The binder covers a largely acidic surface on a DUF3168 domain-containing protein from Desulfobulbaceae, formed by helices and their adjoining loops. It is a nanobody (VHH) of 113 residues, with binding loops CDR1, CDR2 and CDR3. Every structure and binding outcome described here is a computational estimate, and none has been measured. Residues are numbered sequentially along each chain, not by an antibody scheme.

Target sequence: MNELLEAVRKALSEGMPEIRDVFIATDEQVLPAGARLPCIGIKDGTIKTRKLTCGVTEKTLQLSIIAWSPQGKDAAQVTGDPTQPGVVQMIRDIEDVLDENMLSIVGMTYAGPVEEAESRLFINKQNKTIQQKIIIFEYERER

Starting nanobody: QVQLVESGGGLVQPGRSLRLSCAASGYTISNRYSAWYRQAPGKQRELVASIGYAGGTKYADSVKGRFTISRDNGKNTVYLQMNSLKPEDTAVYYCNVDYKSYWGQGTQVTVSS

Predicted complex (target, then binder):
Amino acid sequence: MNELLEAVRKALSEGMPEIRDVFIATDEQVLPAGARLPCIGIKDGTIKTRKLTCGVTEKTLQLSIIAWSPQGKDAAQVTGDPTQPGVVQMIRDIEDVLDENMLSIVGMTYAGPVEEAESRLFINKQNKTIQQKIIIFEYERER
Amino acid sequence: QVQLVESGGGLVQPGRSLRLSCAASGYTISNRYSAWYRQAPGKQRELVASIGYAGGTKYADSVKGRFTISRDNGKNTVYLQMNSLKPEDTAVYYCNVDYKSYWGQGTQVTVSS
Repeated sequence: MNELLEAVRKALSEGMPEIRDVFIATDEQVLPAGARLPCIGIKDGTIKTRKLTCGVTEKTLQLSIIAWSPQGKDAAQVTGDPTQPGVVQMIRDIEDVLDENMLSIVGMTYAGPVEEAESRLFINKQNKTIQQKIIIFEYERER
Repeated sequence: QVQLVESGGGLVQPGRSLRLSCAASGYTISNRYSAWYRQAPGKQRELVASIGYAGGTKYADSVKGRFTISRDNGKNTVYLQMNSLKPEDTAVYYCNVDYKSYWGQGTQVTVSS
């Protein structure tokens, strides 16, 4: 899991130049106080292990990728605009970077999105409204 | 089929400028990720500049203030304007689209007196 989290963090940091911070998150509902918007959190999810024949083990790993963007004008907030991406656009960019990307991890055989939650609004400690959208990615690895 | 054709490389003296071009076919660069990488002899390929969906850019520290990535959506072309060239900028420069998915053949840039 730690190897996967760091590889995803690196890929998103490199592939999404508009994003101010990409970090390993501890909670989907907590935006760290020092995070610069727009930002992305990556949180570990479920790990399922299945033994295959001949001593091969398959792991199915899920993780949450959390997009956070400041609220702007209504037309720009969910879909974004050319100067400041909204969370819906950030999710599309995340998919472009990660879908079918094995991250150069040995034994990785699958990478793809499995679930998107609807957008949510958050109010931070400075009483500012921030958009959030979460996508769940699944990875399959054989060893 | 995605095809990327780089051009604009060459041999130049230090302090001069070059503009690299990457013409894309089979891929629309408008509102999508594009980047320039370079590889010097004996070194790994490194990111030089990238431009994202909303037009935001990112640069390697070694080229900030000297190089500019841009795109012309009408010509479906990505550019790298390289000013104040130094001998350490000598490398093969590669165009990349769709985050490490598609690569051009590379164009040689040599900065030598």

In the starting model, the backbone of binder residues 53 to 56 in CDR2 hydrogen-bonds to target Glu18, and binder Tyr53 also contacts target Gln89. In CDR1, Tyr33 rests on target Gly15 and Pro17. In CDR3, Tyr99 lies against target Ala11, Glu14, Gly15 and Val97, while Lys100 forms a salt bridge with target Glu14. All substitutions are made in the binder, and each design is compared with the working design, the best one up to that point.

Changing Gly55 to Ala in CDR2 leaves the predicted binding about the same. This position loses its backbone hydrogen bond to target Glu18, while binder Tyr53 and Ala54 gain packing against target Pro85 and Thr83, respectively. The loss and gains may offset each other, and Gly55 stays.

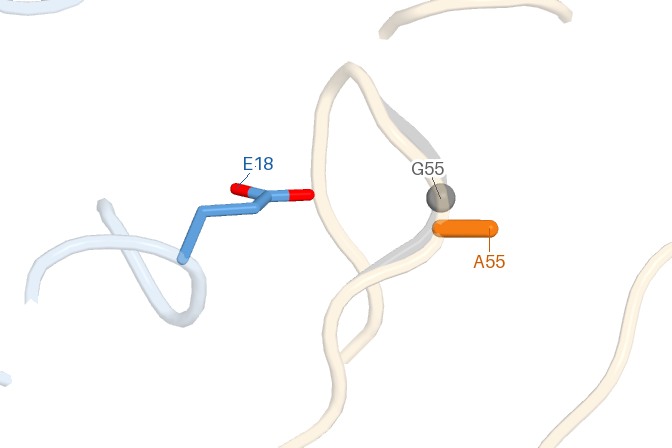
Gly55 to Ala beside target Glu18, with the old side chain in gray, the new one in orange and target residues in blue. Throughout, dashed lines are the polar contacts of just the one model drawn; only those that persist from model to model count as bonds in the text.

Tyr53 to Gly is disfavored by the calculation. The tyrosine packs on and hydrogen-bonds to target Gln89, and its backbone binds target Glu18. With glycine, the binder cannot be placed reliably. Removing the ring probably costs packing and makes the loop more flexible.

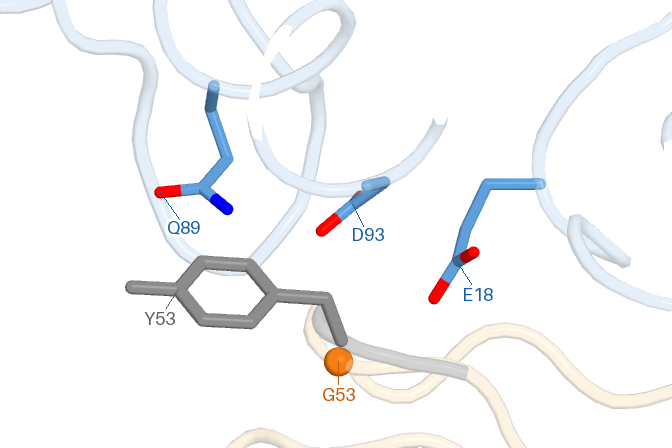
Tyr53 to Gly, laid onto the earlier design's pose, with target Glu18, Gln89 and Asp93.

With Ile51 to Pro, at the start of CDR2, the design is expected to be a weaker binder. The isoleucine only grazes target Pro17, so lost contact hardly explains why the variant has no well-defined binding position. Proline lacks a backbone amide hydrogen and may distort the strand leading into the loop.

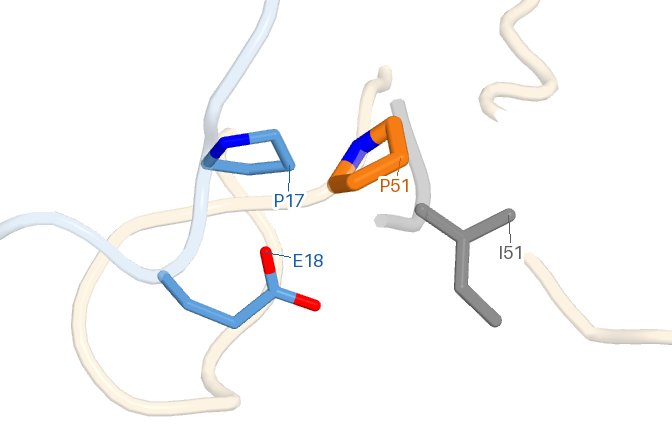
Ile51 to Pro, superimposed on the earlier design's pose, near target Pro17 and Glu18.

The calculation disfavors the combination of Asn31 to Gly in CDR1 and Asp98 to Gly in CDR3. Asn31 has no persistent target contact, Asp98 only brushes target Asp96, and the variant's placement is uncertain. Added loop flexibility could be responsible, but the two effects cannot be separated.

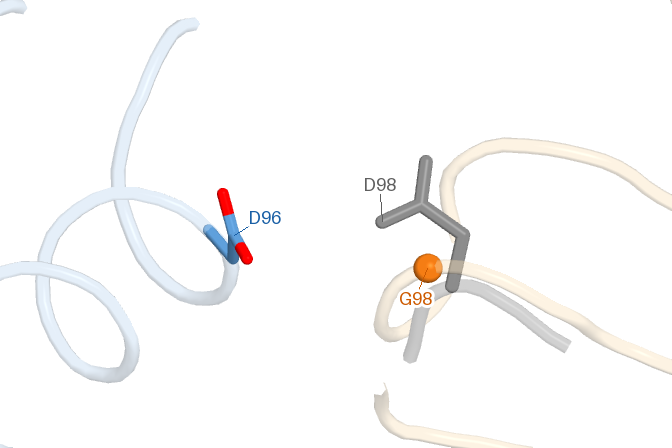
Asp98 to Gly with target Asp96.

Asp98 to Lys is favored by the calculation. Where the aspartate scarcely reaches target Asp96, the lysine hydrogen-bonds to the backbone of target Asp96 and Asp99. Binder Tyr99 gains a backbone hydrogen bond to target Asn101, although binder Tyr33 loses its packing on target Pro17. A long, positive side chain plausibly suits this acidic stretch better than a short, negative one. This becomes the working design.

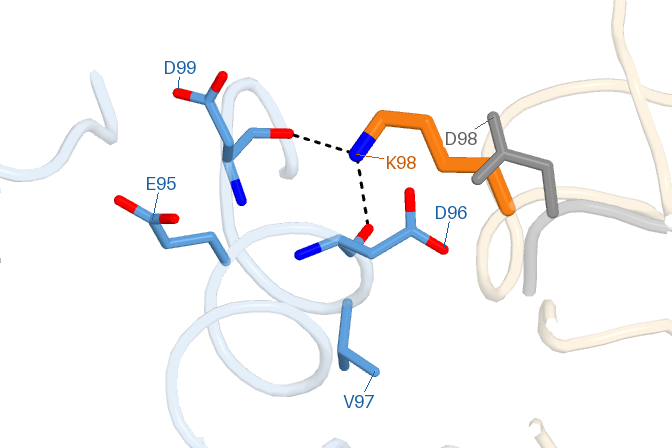
Asp98 to Lys beside target Glu95, Asp96, Val97 and Asp99.

Replacing Tyr53 with Leu is expected to give a much weaker binder. In the working design, the tyrosine lies against target Pro85, Gln89 and Asp93, whereas the leucine variant yields no dependable model of the complex. A branched aliphatic group may be a poor replacement for a flat ring on this partly polar surface.

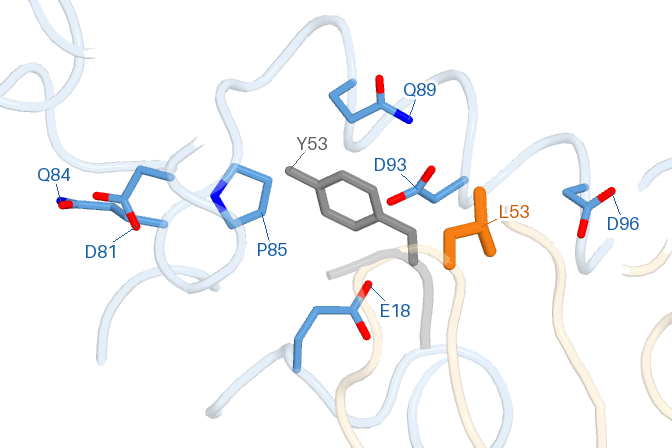
Tyr53 to Leu among target residues including Glu18, Pro85, Gln89 and Asp93.

Tyr33 to His together with Ile51 to Leu is strongly disfavored. Beforehand, Tyr33 rests on target Gly15 and Ile51 lightly touches target Pro17; afterward, the binding arrangement is unresolved. The smaller, more polar histidine may cover the glycine poorly, or leucine may alter the support for CDR2, but neither is tested alone.

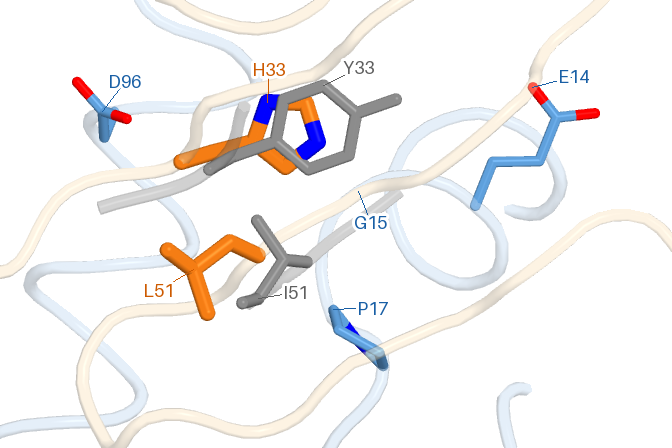
Tyr33 to His and Ile51 to Leu, with target Glu14, Gly15, Pro17 and Asp96.

The calculation is essentially indifferent to Thr28 to Asp combined with Asn31 to Ser. Neither original CDR1 residue holds a lasting contact with the target. Asp28 also makes none, and Ser31 comes only marginally within reach of target Asp93. Both positions appear peripheral, and the substitutions are not kept.

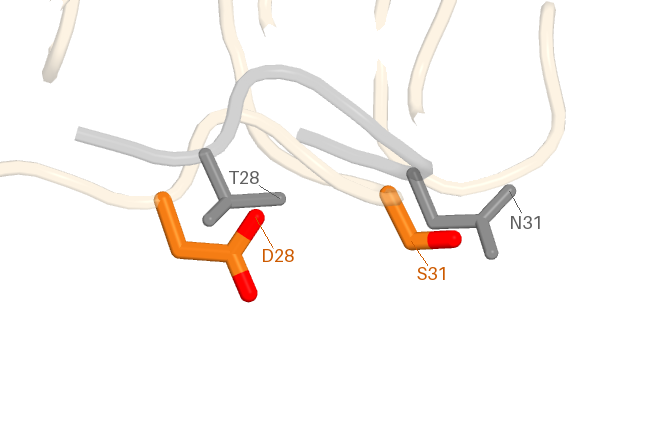
Asn31 to Ser and Thr28 to Asp, with no target residue near enough to be drawn.

Tyr53 to Arg is expected to bind about as well as the working design. Arginine preserves the backbone hydrogen bond to target Glu18 and the packing on target Gln89 and Asp93, and adds a salt bridge to Asp93. However, packing on target Pro85 disappears, as does the salt bridge between binder Lys100 and target Glu14. These changes may cancel, and the working design keeps Tyr53.

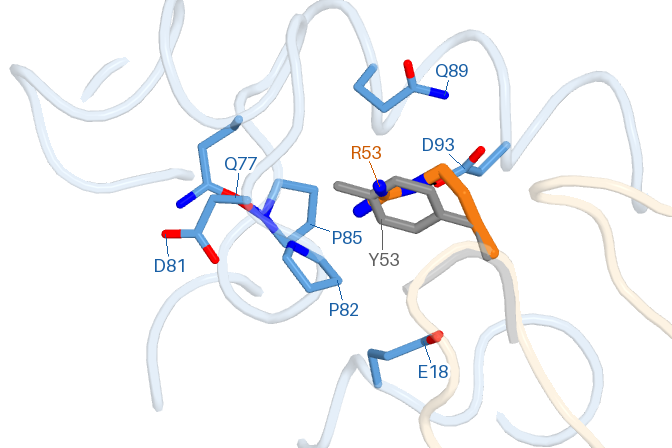
Tyr53 to Arg among target residues including Glu18, Pro85, Gln89 and Asp93.

Ala54 to Met, in CDR2, is expected to make a stronger binder. Like alanine, methionine binds target Glu18 through its backbone and packs on target Glu18 and Pro82, but it also reaches target Gln84 and Pro85. The flexible, nonpolar side chain probably helps by covering more of this proline-containing loop. Met54 joins Lys98 in the working design.

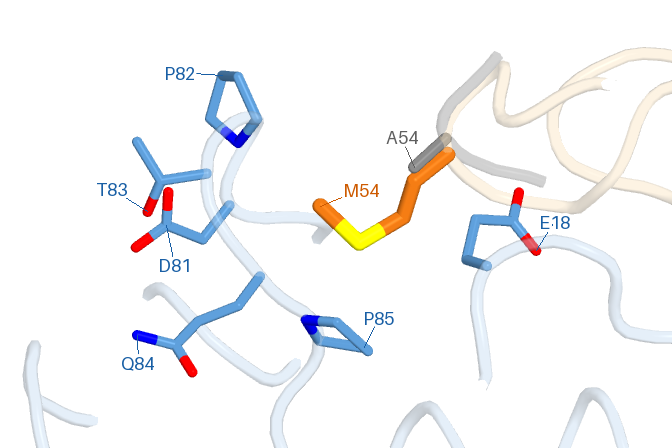
Ala54 to Met with target Glu18 and the loop from Asp81 to Pro85.

Tyr53 to Asp is disfavored. The aspartate still touches target Asp93, but it brings a negative charge close to both target Asp93 and Asp96, making repulsion a likely cause. The backbone hydrogen bond from this position to target Glu18 is lost, along with a hydrogen bond between binder Tyr27 and target Asp96.

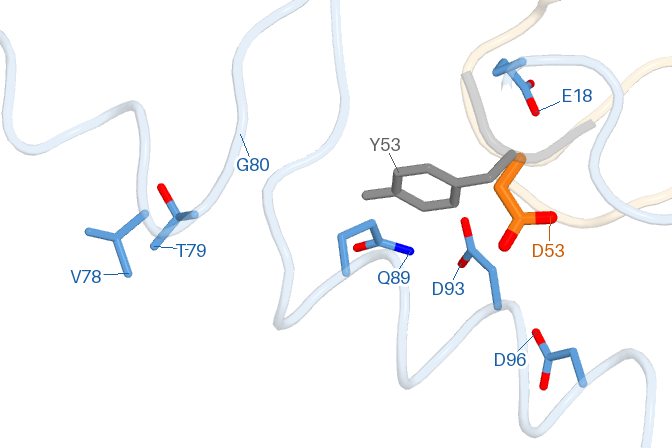
Tyr53 to Asp near target Glu18, Gln89, Asp93 and Asp96.

Pairing Tyr53 to Phe with Thr57 to Val makes little difference to the prediction. Phenylalanine retains the backbone bond to target Glu18 and packs against target Met16, Glu18, Pro85 and Asp93. Valine gives up the threonine's faint contact with target Pro17. The tyrosine hydroxyl seems dispensable in this setting, and the working design is unchanged.

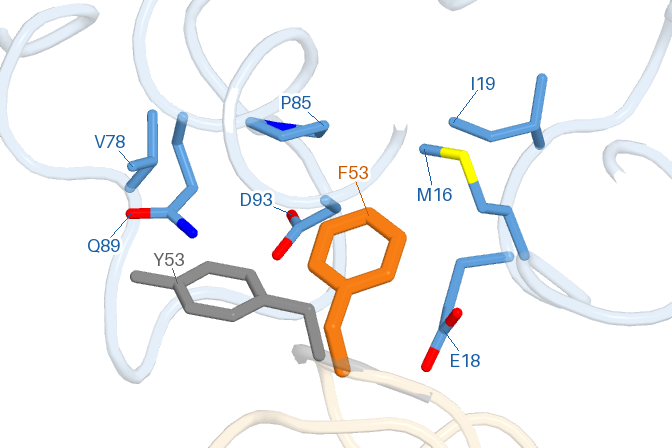
Tyr53 to Phe among target residues including Met16, Glu18, Pro85 and Asp93.

A design carrying Tyr53 to Glu and Gly56 to Met is expected to be a far weaker binder. Both original residues hydrogen-bond to target Glu18 through the backbone, and the variant has no trustworthy bound position. Glutamate may be repelled by target Asp93, and methionine may crowd or strain the CDR2 turn; their shares are unknown.

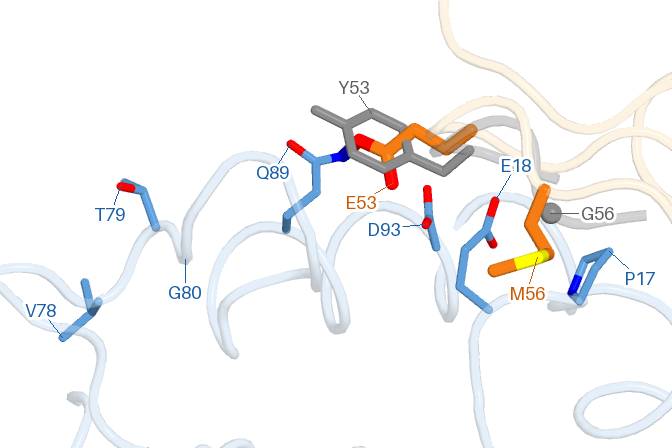
Tyr53 to Glu and Gly56 to Met, with target Pro17, Glu18, Gln89 and Asp93.

The calculation disfavors Arg32 to Tyr in CDR1. Both side chains pack on target Asp96. Binder Tyr33 regains contact with target Pro17, while binder Tyr99 loses its backbone hydrogen bond to target Asn101. That loss, or the removal of a positive charge beside an aspartate, may account for the result.

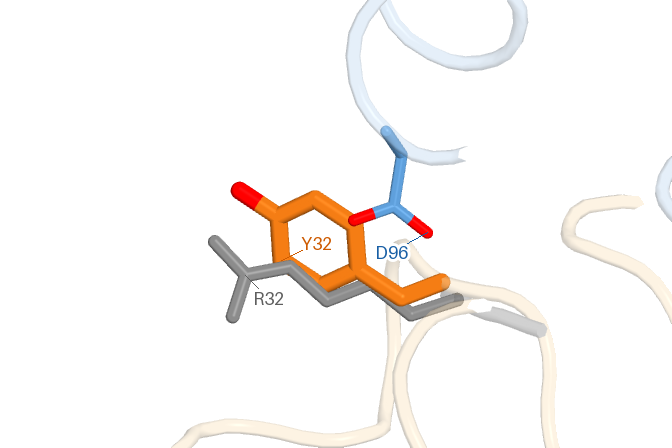
Arg32 to Tyr beside target Asp96.

Gly56 to Lys with Tyr99 to Gln is heavily disfavored. Gly56 binds target Glu18, while Tyr99 spreads over target Ala11, Glu14, Gly15 and Val97 and hydrogen-bonds to Glu14 and Asn101. The calculation cannot settle on a complex for the variant. Glutamine lacks the ring's broad packing face, and lysine may disturb the turn, so either could be responsible.

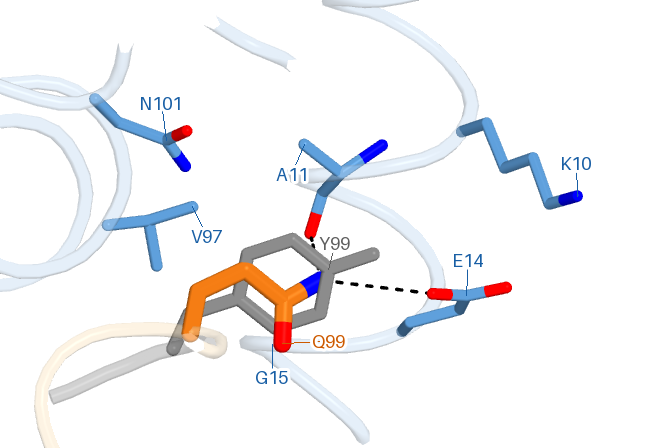
Tyr99 to Gln among target residues including Ala11, Glu14, Gly15, Val97 and Asn101.

Introducing Ile51 to Trp and Lys58 to Phe is expected to weaken binding. Lys58 hydrogen-bonds to the backbone of target Ser13 and packs on target Pro17, which Ile51 just touches. Neither new aromatic residue engages the target consistently, although binder Tyr53 gains contact with target Gly15. The added bulk apparently fails to replace what is lost.

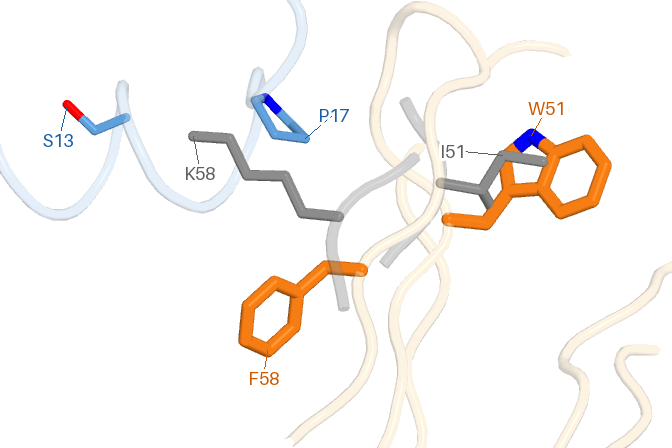
Lys58 to Phe and Ile51 to Trp, with target Ser13 and Pro17.

Ser50 to Pro combined with Tyr53 to Arg is favored by the calculation. In CDR2, proline packs on target Pro17, which serine hardly reaches. Arginine keeps the backbone bond to target Glu18, packs on target Gln89 and Asp93, and forms salt bridges with Asp93 and Asp96. Binder framework residue Leu47 gains contact with target Glu14. Hydrogen bonds are lost from binder Tyr27 and Lys98 to target Asp96, and from binder Lys58 to target Ser13. Arg53 alone was neutral before Met54 was present, and Pro50 is not tested alone, so the gain belongs to the pair. Both are carried forward.

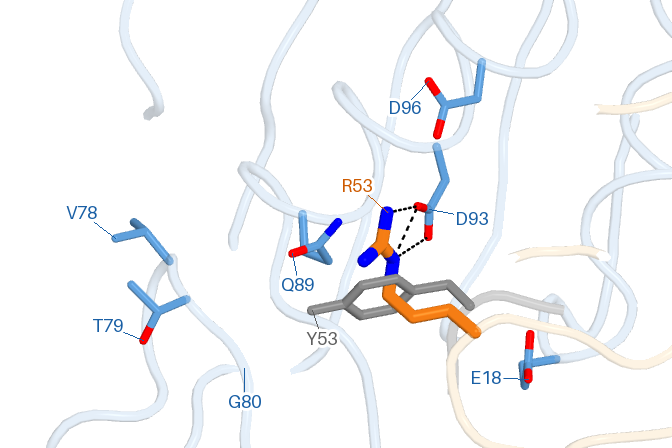
Tyr53 to Arg near target Glu18, Gln89, Asp93 and Asp96.

This design is the best overall, combining Ser50 to Pro, Tyr53 to Arg, Ala54 to Met and Asp98 to Lys. It is expected to be a much stronger binder than the starting nanobody, although its interface is predicted with only moderate confidence.

Final nanobody: QVQLVESGGGLVQPGRSLRLSCAASGYTISNRYSAWYRQAPGKQRELVAPIGRMGGTKYADSVKGRFTISRDNGKNTVYLQMNSLKPEDTAVYYCNVKYKSYWGQGTQVTVSS

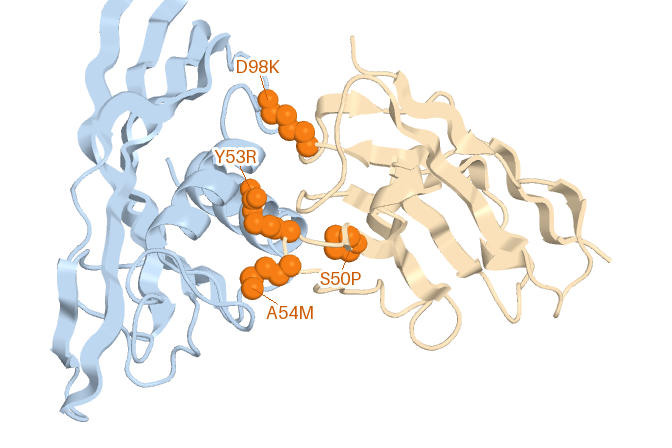
The final complex, with the target in pale blue, the binder in pale orange and side chains that differ from the start as orange spheres.

Against this target, the predictions favor an interface centered on the backbone of binder residues 53 to 56 holding target Glu18. Position 53 suits an aromatic ring or an arginine that can reach target Asp93 and Asp96, and position 54 suits a long nonpolar side chain such as methionine across target Pro82 to Pro85. Binder Tyr33, Pro50 and Lys58 cover target Pro17, and Tyr99 provides a ring against target Ala11, Glu14, Gly15 and Val97. Near target Asp96, the calculation prefers arginine to tyrosine at binder position 32 and lysine to aspartate at 98, although neither makes a prominent contact in the final model.

The predictions argue against glycine, leucine or an acidic residue at binder position 53, and against proline at 51. They also favor leaving Tyr33, Ile51, Gly56, Lys58 and Tyr99 in place, though that evidence comes mostly from paired substitutions.